# Mutating a minibinder against a sigma factor 70 region 4 protein

The target is an RNA polymerase sigma factor 70 region 4 type 2 domain-containing protein: MQDAADADLIREYKATGKLDYLAALYQRYINLVYGVCLQYFDEEASKDAVMLIFEELITKLKQHEVQNFKSWLHVLSRNHCLMKLRAMKNKESLHVSVDEYPLMENGETGHHDNGITLEDNLQSMEKCLETLPEEQKRSVDLFYLKEKSYREVCVITGYEMNKVKSYIQNGKRNLKICMEQQHA

The starting design is a 93-residue minibinder: SERREELAAFILARLAEARRRVRAGSSPAEWELAVFMFYEEVGESLSERWRRRHRLFRRRAAAQGTRESYIDALDRFMALVGIFPQFLPDEDR

The predicted pose of the binder on its target:
């Protein structure tokens, strides 16, 4: 018989869909999950895995009748880490991109208009990026799309730190204006 | 620390605003803009870990292309910030 607080939080989560209940439940067991992850990964990758396991819970807990949440979570966490480790081994022969965690939920099932609006939205953002002055486009791309730090942007571009911050700030503003004009 | 808690509260407030804009918007371009504007306000305060999560959430929402997919992505990010404020940057110690 699981903890009464766990049972109450699971019941409320399943009844409402409110992530606050799931978050409260997960927080009770963060040390357990992190400890499992450290058996497979270093500290930084374990932090990433703990966050991803929470996201997996959002769906999985709704799909199962859980008798003992702690034990079930332990199994879920271990299975996550093993699958991630297997995926990392496969990617060692390939260059791993910034999206090393591909979307696990493809929304094609049950969604009727997804393909058309997705392509148009992505194309609109790409068009707006092309309207930026080169320094702004380059800095915004590196910082937001390639996930480089400010220092990394400086090293890659040769721009001074103050200029990089200015280019990103102005580029974001110009991108916002462009996107709003295309929408209007 | 108090700095991390203040940063978490700021990020959560900006996420709530983004969520409101998604609910008010009528098209994927408006929803994508709302997510972008959130990132414009907080992106400099996020570490690479959080920026990577945001990009993945944005890509997932766009792949489904519905208002609900954007709301779901924002709600998941809000939950992670609430659970893991200790993973937010604390650069000045």
């Amino acid at each position: 018989m699981q903890d009464a607080a766990d049972a109450d939080l699971i019941r409320e989560y399943k009844a409402t869909g409110k992530l606050d209940y799931l978050a409260a439940l997960y927080q009770r067991y963060i040390n357990l999950v992190y400890g499992v992850c450290l058996q497979y990964f270093d500290e930084e990758a374990s932090k990433d895995a703990v966050m991803l396991i929470f996201e997996e819970l959002i769906t999985k807990l709704k799909q199962h009748e859980v008798q003992n949440f702690k034990s079930w979570l332990h199994v879920l966490s271990r299975n996550h880490c093993l699958m991630k480790l297997r995926a990392m081994k496969n990617k060692e022969s390939l260059h791993v991109s910034v999206d090393e965690y591909p979307l696990m939920e493809n929304g094609e099932t049950g969604h009727h208009d997804n393909g058309i609006t997705l392509e148009d939205n992505l194309q609109s953002m790409e068009k707006c990026l092309e309207t930026l002055p080169e320094e702004q486009k380059r800095s915004v791309d590196l910082f937001y799309l390639k996930e480089k730090s400010y220092r990394e942007v400086c090293v890659i571009t040769g721009y001074e730190m103050n200029k990089v911050k200015s280019y990103i700030q102005n580029g974001k503003r110009n991108l916002k204006i462009c996107m709003e004009q295309q929408h209007a | 620390s108090e700095r991390r808690e203040e940063l978490a509260a700021f990020i959560l407030a900006r996420l709530a605003e983004a969520r409101r804009r998604v609910r008010a918007g009528s098209s994927p371009a408006e929803w994508e803009l709302a997510v972008f504007m959130f990132y414009e306000e907080v992106g400099e305060s996020l570490s690479e870990r959080w920026r990577r999560r945001h990009r993945l959430f944005r890509r997932r929402a766009a792949a489904q292309g519905t208002r609900e997919s954007y709301i779901d992505a924002l709600d998941r990010f809000m939950a992670l910030v609430g659970i893991f404020p200790q993973f937010l940057p604390d650069e000045d110690r």

The site has two mostly helical parts. Binder helix 2 lies against target Y144, K172, L175 and M179, while helix 4 and the following loop cover a hydrophobic patch around target Y26, I30, M51 and F54. Helix 3 spans both parts, offering arginines to target D48, E55 and E147.

All structures and outcomes here are computed predictions, with no affinity measurements behind them. Each mutant is built on and compared with the best design so far.

## E48P

Binder E48, in helix 3, sits near the like-charged target E147. With proline there, the ranking is essentially unchanged, and the mutation is not kept. P48 only grazes target E147 and S149, so removing the charge alone seems to gain little.

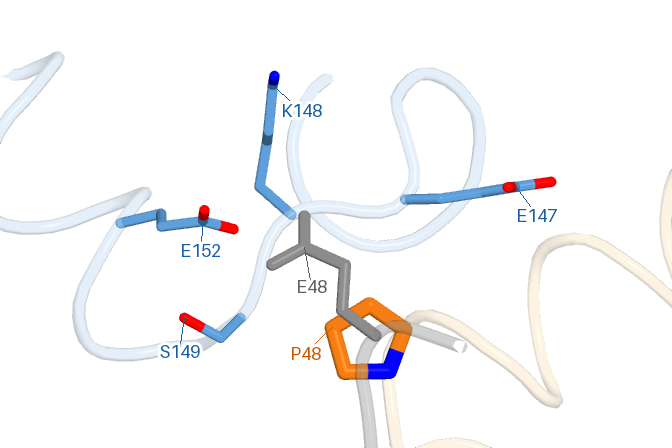
E48P, with the old side chain gray, the new one orange, and target E147, K148, S149 and E152 blue. Each close-up shows one of several predicted models, with close polar atoms joined by dashes; the text follows the consensus of the predictions, so the two can differ.

## R49H and W50V

In binder helix 3, R49 forms salt bridges with target E44 and D48, and both it and W50 rest on target M51. The calculation strongly disfavors this pair. The mutant cannot be placed reliably on the target; lost charge pairing, lost bulk or both may be responsible.

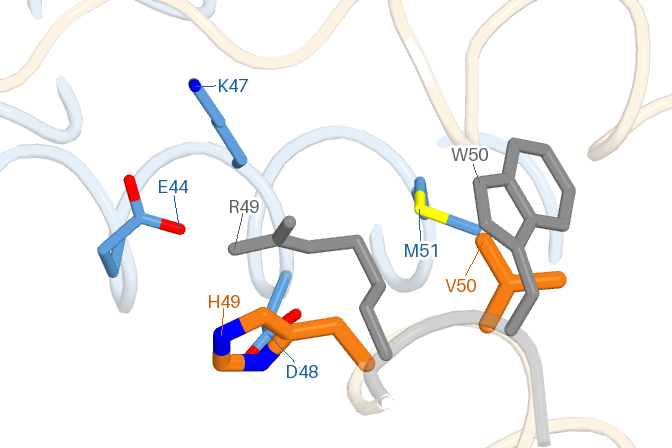
R49H and W50V laid onto the earlier pose, beside target E44, K47, D48 and M51.

## A29G and R51Q

Binder A29, in helix 2, touches target H183, while R51 in helix 3 brushes target E147 and K148. The mutant scores about level with the start and is set aside. The binder shifts and neither new residue holds a contact, suggesting that the old ones contribute little here.

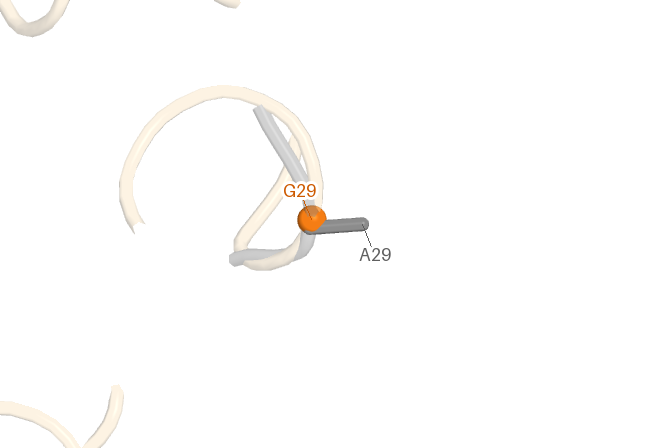
A29G with the old binder laid onto the new pose and no target residue near enough to draw.

## I83L

Binder I83, in helix 4, sits among target A23, Y26, Q27, I30 and F54. Leucine is computed to be favorable and is carried forward. It retains target A23, Q27 and F54 without adding a partner. Leucine generally suits helices better than β-branched isoleucine, which may explain what the contacts do not.

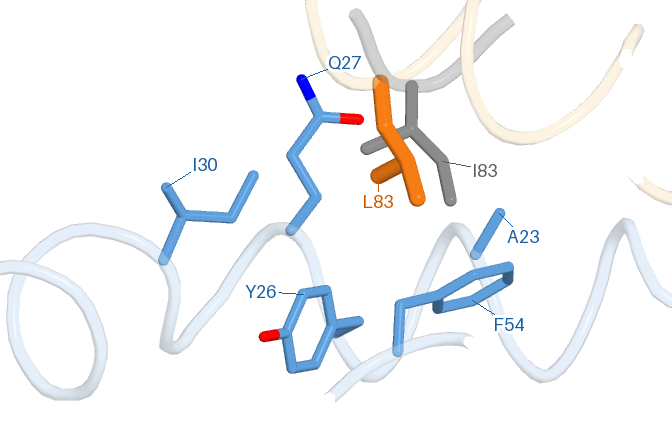
I83L among target A23, Y26, Q27, I30 and F54.

## A29Y and R93V

Binder A29 now lightly touches target N121 and M179, and the binder's C-terminal R93 skims target R151. This mutant ranks worse. Y29 reaches target S124, M179 and H183, with hydrogen bonds to N121 and M179, but the pose moves and V93 holds no contact. Either mutation could carry the cost.

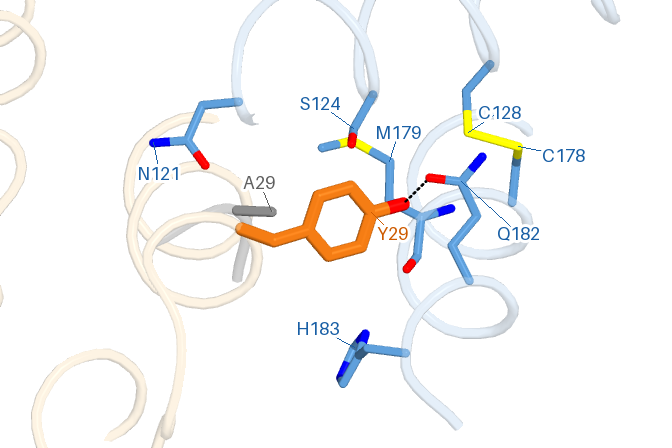
A29Y near target N121, S124, M179 and H183.

## F36Y

In helix 2, binder F36 nestles against target V140, Y144, K172 and L175. Adding a hydroxyl is computed to be neutral, so phenylalanine stays. In a shifted pose, Y36 meets target M125, E126, L129 and L145, apparently trading one surface for a comparable one.

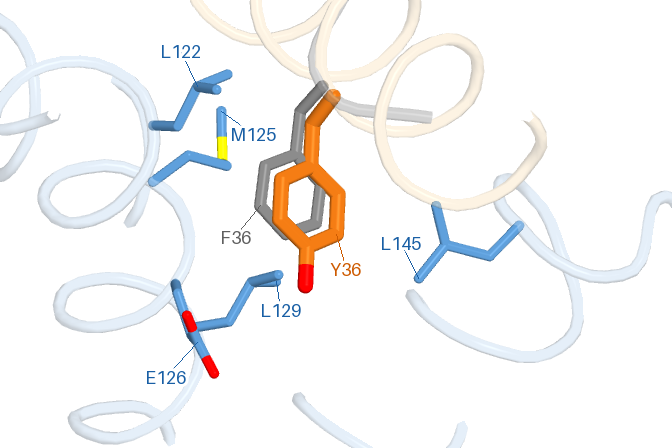
F36Y with the old binder laid onto the new pose, near target M125, E126, L129 and L145.

## A29W

Tryptophan replaces binder A29, which makes only glancing contact with target N121 and M179. The mutation is predicted to destabilize the complex. W29 lands on target K172, L175 and K176 as the binder moves. Tyrosine also appears in a disfavored mutant and glycine in a neutral one, so this position probably prefers small residues.

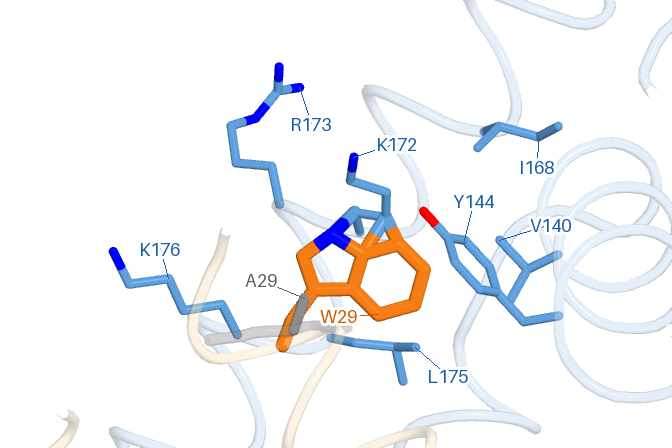
A29W with the old binder laid onto the new pose, near target K172, L175 and K176.

## E40L and M78R

Binder E40, in helix 2, hydrogen-bonds to target Y144 and pairs with K172; binder M78, in helix 4, has no steady partner. The mutant scores above the best design so far, and both mutations join I83L.

The pose adjusts, with L40 against target Y144, L175 and K176, and binder R78 forming a salt bridge with target D20. Helix 2 also gains contacts with target M179, E180 and H183. Nonpolar packing and the new charge pair may both help, but their effects cannot be separated.

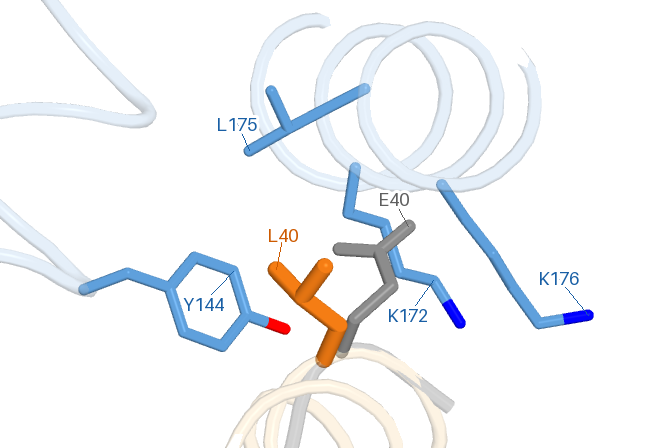
E40L with the old binder laid onto the new pose, beside target Y144, K172, L175 and K176.

## R93F

Binder R93 now lies just within reach of target Y150 and K165. Phenylalanine is disfavored by the calculation. It merely brushes target K165, and such faint contacts do not explain the result.

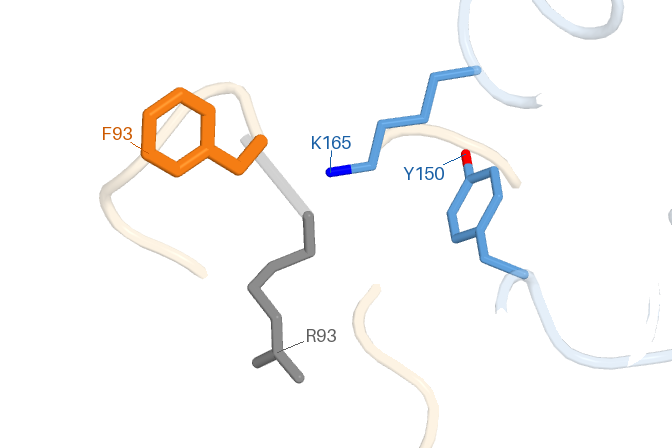
R93F near target Y150 and K165.

## R51Y and D75Y

Binder R51 leans on target F143, while D75 in helix 4 grazes target L19. The double mutant ranks far worse. No dependable pose emerges; a rigid ring may fit poorly where the flexible arginine lies, though D75Y could also be responsible.

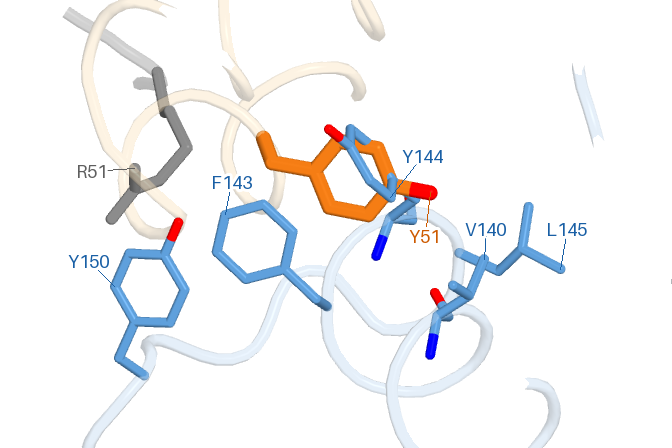
R51Y laid onto the earlier pose, near target F143, Y144, L145 and Y150.

## R53D and R93Q

Binder R53, in helix 3, forms a salt bridge with target E55, and binder R93 skims target Y150 and K165. These mutations are computed to be highly unfavorable. The binder shifts, leaving D53 scarcely touching target T117 and Q93 without a partner. Repulsion from target E55 is a likely cause, although losing R93 may contribute.

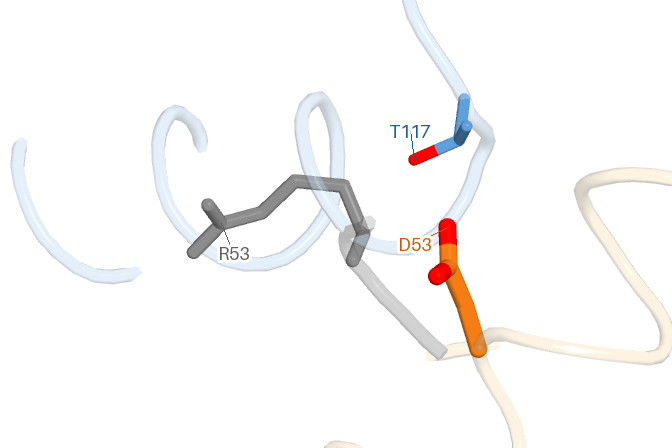
R53D with the old binder laid onto the new pose, near target T117.

## E48Q and W50F

Binder E48 now contacts target S149, and binder W50 covers target M51. Together the mutations are predicted to stabilize the complex, and both are kept.

Q48 hydrogen-bonds to target E152 and the E147 backbone and lies along K148 and S149, while binder F50 preserves the methionine contact. An amide can donate hydrogen bonds that glutamate and proline side chains cannot, which plausibly suits this acidic neighborhood. Neither mutation is tested alone, however.

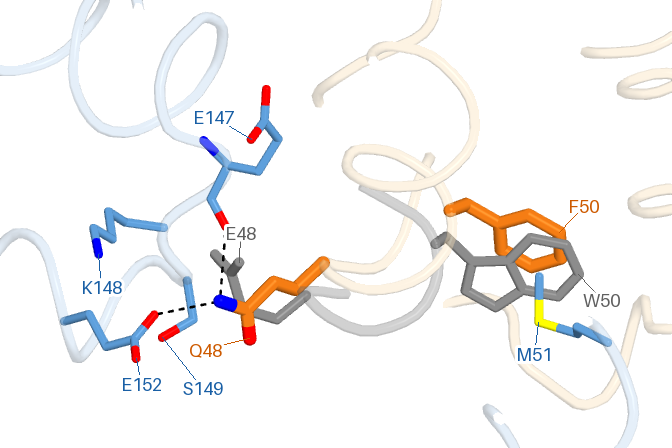
E48Q and W50F with target M51, E147, K148, S149 and E152.

## Y39R and R55M

Binder Y39, in helix 2, hydrogen-bonds to the backbone of target Y144. Binder R55, in helix 3, bonds to the target L145 backbone and pairs with E147. The mutant scores below the best design so far. R39 takes over the salt bridge and M55 still touches target E147, but both backbone bonds disappear, perhaps explaining the loss.

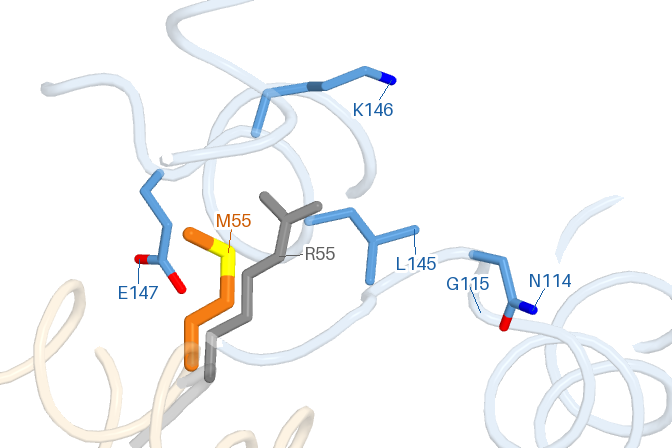
R55M beside target L145, K146 and E147.

## E44G and F87W

Binder E44, in helix 2, contacts target I168 and Q169 and pairs with K172; binder F87, in the loop, touches target K47 and M51. The calculation disfavors this combination. W87 adds target V50, but G44 keeps only faint contacts. Glycine removes the salt bridge and may loosen the helix, though the larger ring could also cost something.

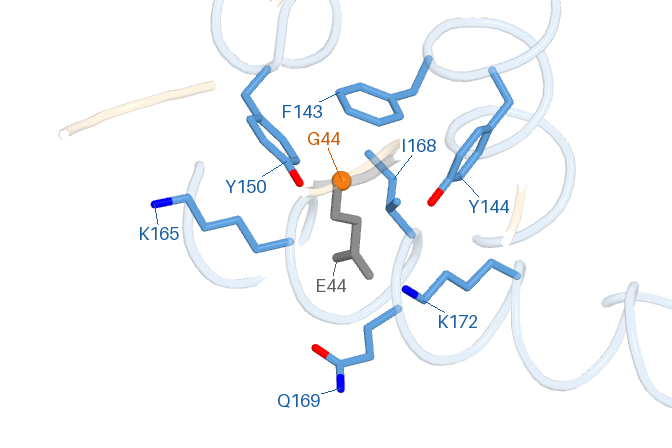
E44G near target F143, Y144, Y150, I168, Q169 and K172.

## L83D and F87M

Binder L83 occupies the patch of target A23, Y26, Q27, I30 and F54, and binder F87 lies over target K47 and M51. The pair is predicted to destabilize the complex severely. D83 retains only target A23 and sits near the like-charged D20, while binder M87 exchanges target M51 for V50. Charge on a hydrophobic patch is probably the main penalty.

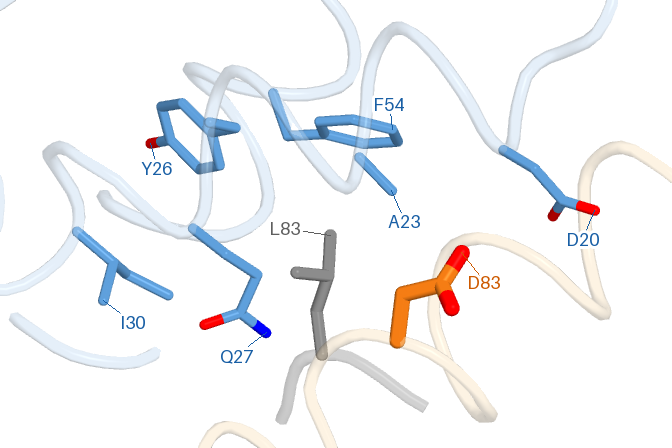
L83D with target D20, A23, Y26, Q27, I30 and F54.

## Y39Q and Q48E

Binder Y39 bonds to the target Y144 backbone, and binder Q48 to target E147 and E152. This mutant is computed to be unfavorable. In the altered pose, Q39 hardly reaches target Y144 and E48 has no lasting contact. Hydrogen bonds lost at either position could account for the decline.

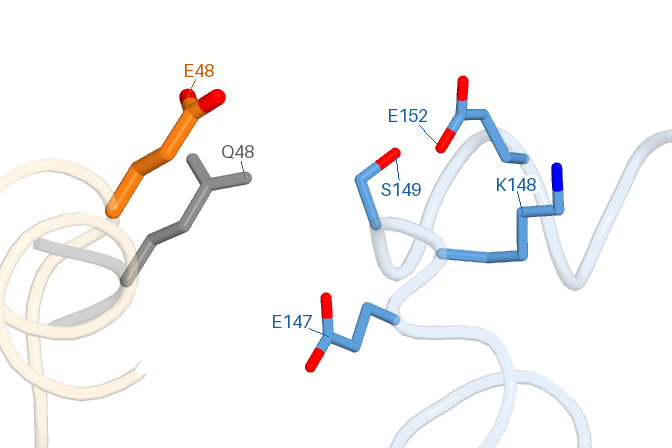
Q48E near target E147, K148, S149 and E152.

## L33F

Binder L33, in helix 2, rests against target H183. Phenylalanine ranks about the same and is not adopted. The ring adds target M179 and E180, but contacts elsewhere with target L122 and L145 are lost, possibly cancelling the gain.

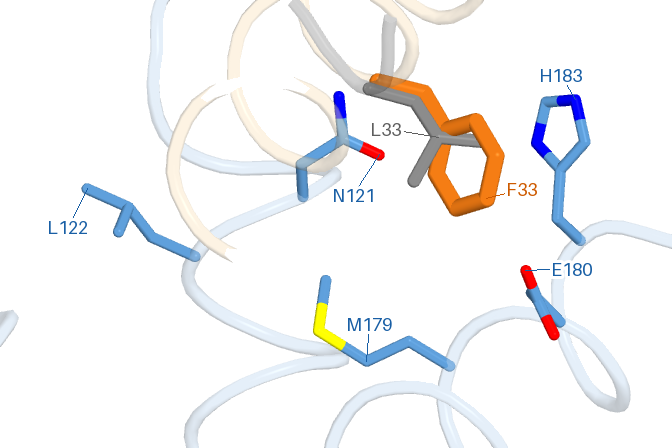
L33F near target N121, L122, M179, E180 and H183.

## F50R

Binder F50 lies on target M51. Arginine scores far below it, and the calculation finds no reliable placement for the mutant. Since valine also belongs to a strongly disfavored mutant, this position seems to need an aromatic face against the methionine.

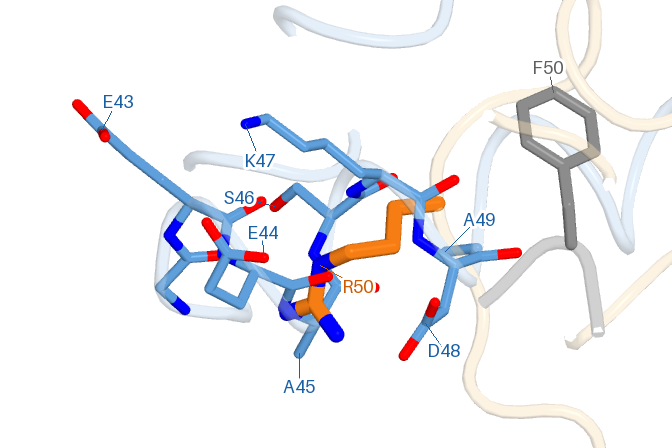
F50R laid onto the earlier pose, near target E44, K47 and D48.

## The final design and what the target favors

The best design overall carries E40L, E48Q, W50F, M78R and I83L. It ranks far better than the start, and its interface is predicted with confidence.

Its sequence is: SERREELAAFILARLAEARRRVRAGSSPAEWELAVFMFYLEVGESLSQRFRRRHRLFRRRAAAQGTRESYIDALDRFRALVGLFPQFLPDEDR

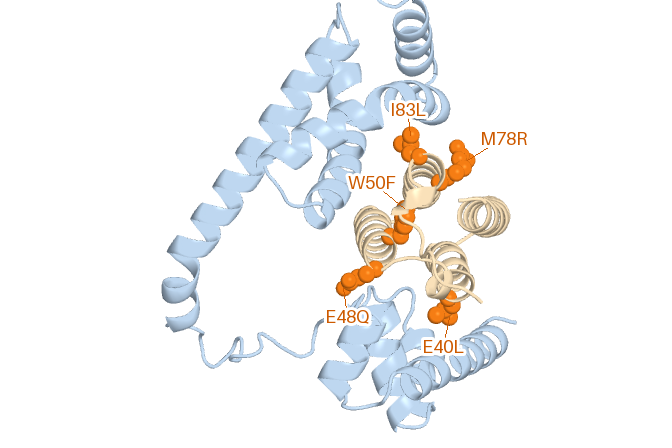
The final complex, with the target pale blue, the binder pale orange and side chains that differ from the start as orange spheres.

The predictions favor nonpolar cover for the target patch around I30, M51 and F54: leucine at binder position 83 and an aromatic ring at 50, supported by L80, F84 and F87. On the other part of the site, binder F36, M37 and L40 supply a hydrophobic face toward target Y144, L175 and M179.

Around these patches, the favored design matches charges. Binder R49, R53, R55 and R78 pair with target D48, E55, E147 and D20, respectively, and binder E44 with target K172. Hydrogen-bond donors at binder positions 39, 48, 51 and 55 engage the target backbone between F143 and K148. Much of this evidence comes from paired mutations, so individual contributions remain uncertain.

The predictions argue against charge at binder positions 50 and 83, an acid at 53, bulky rings at 29 and phenylalanine at 93. They also caution against enlarging a side chain merely to touch more of the target, since the binder may shift or give up contacts elsewhere.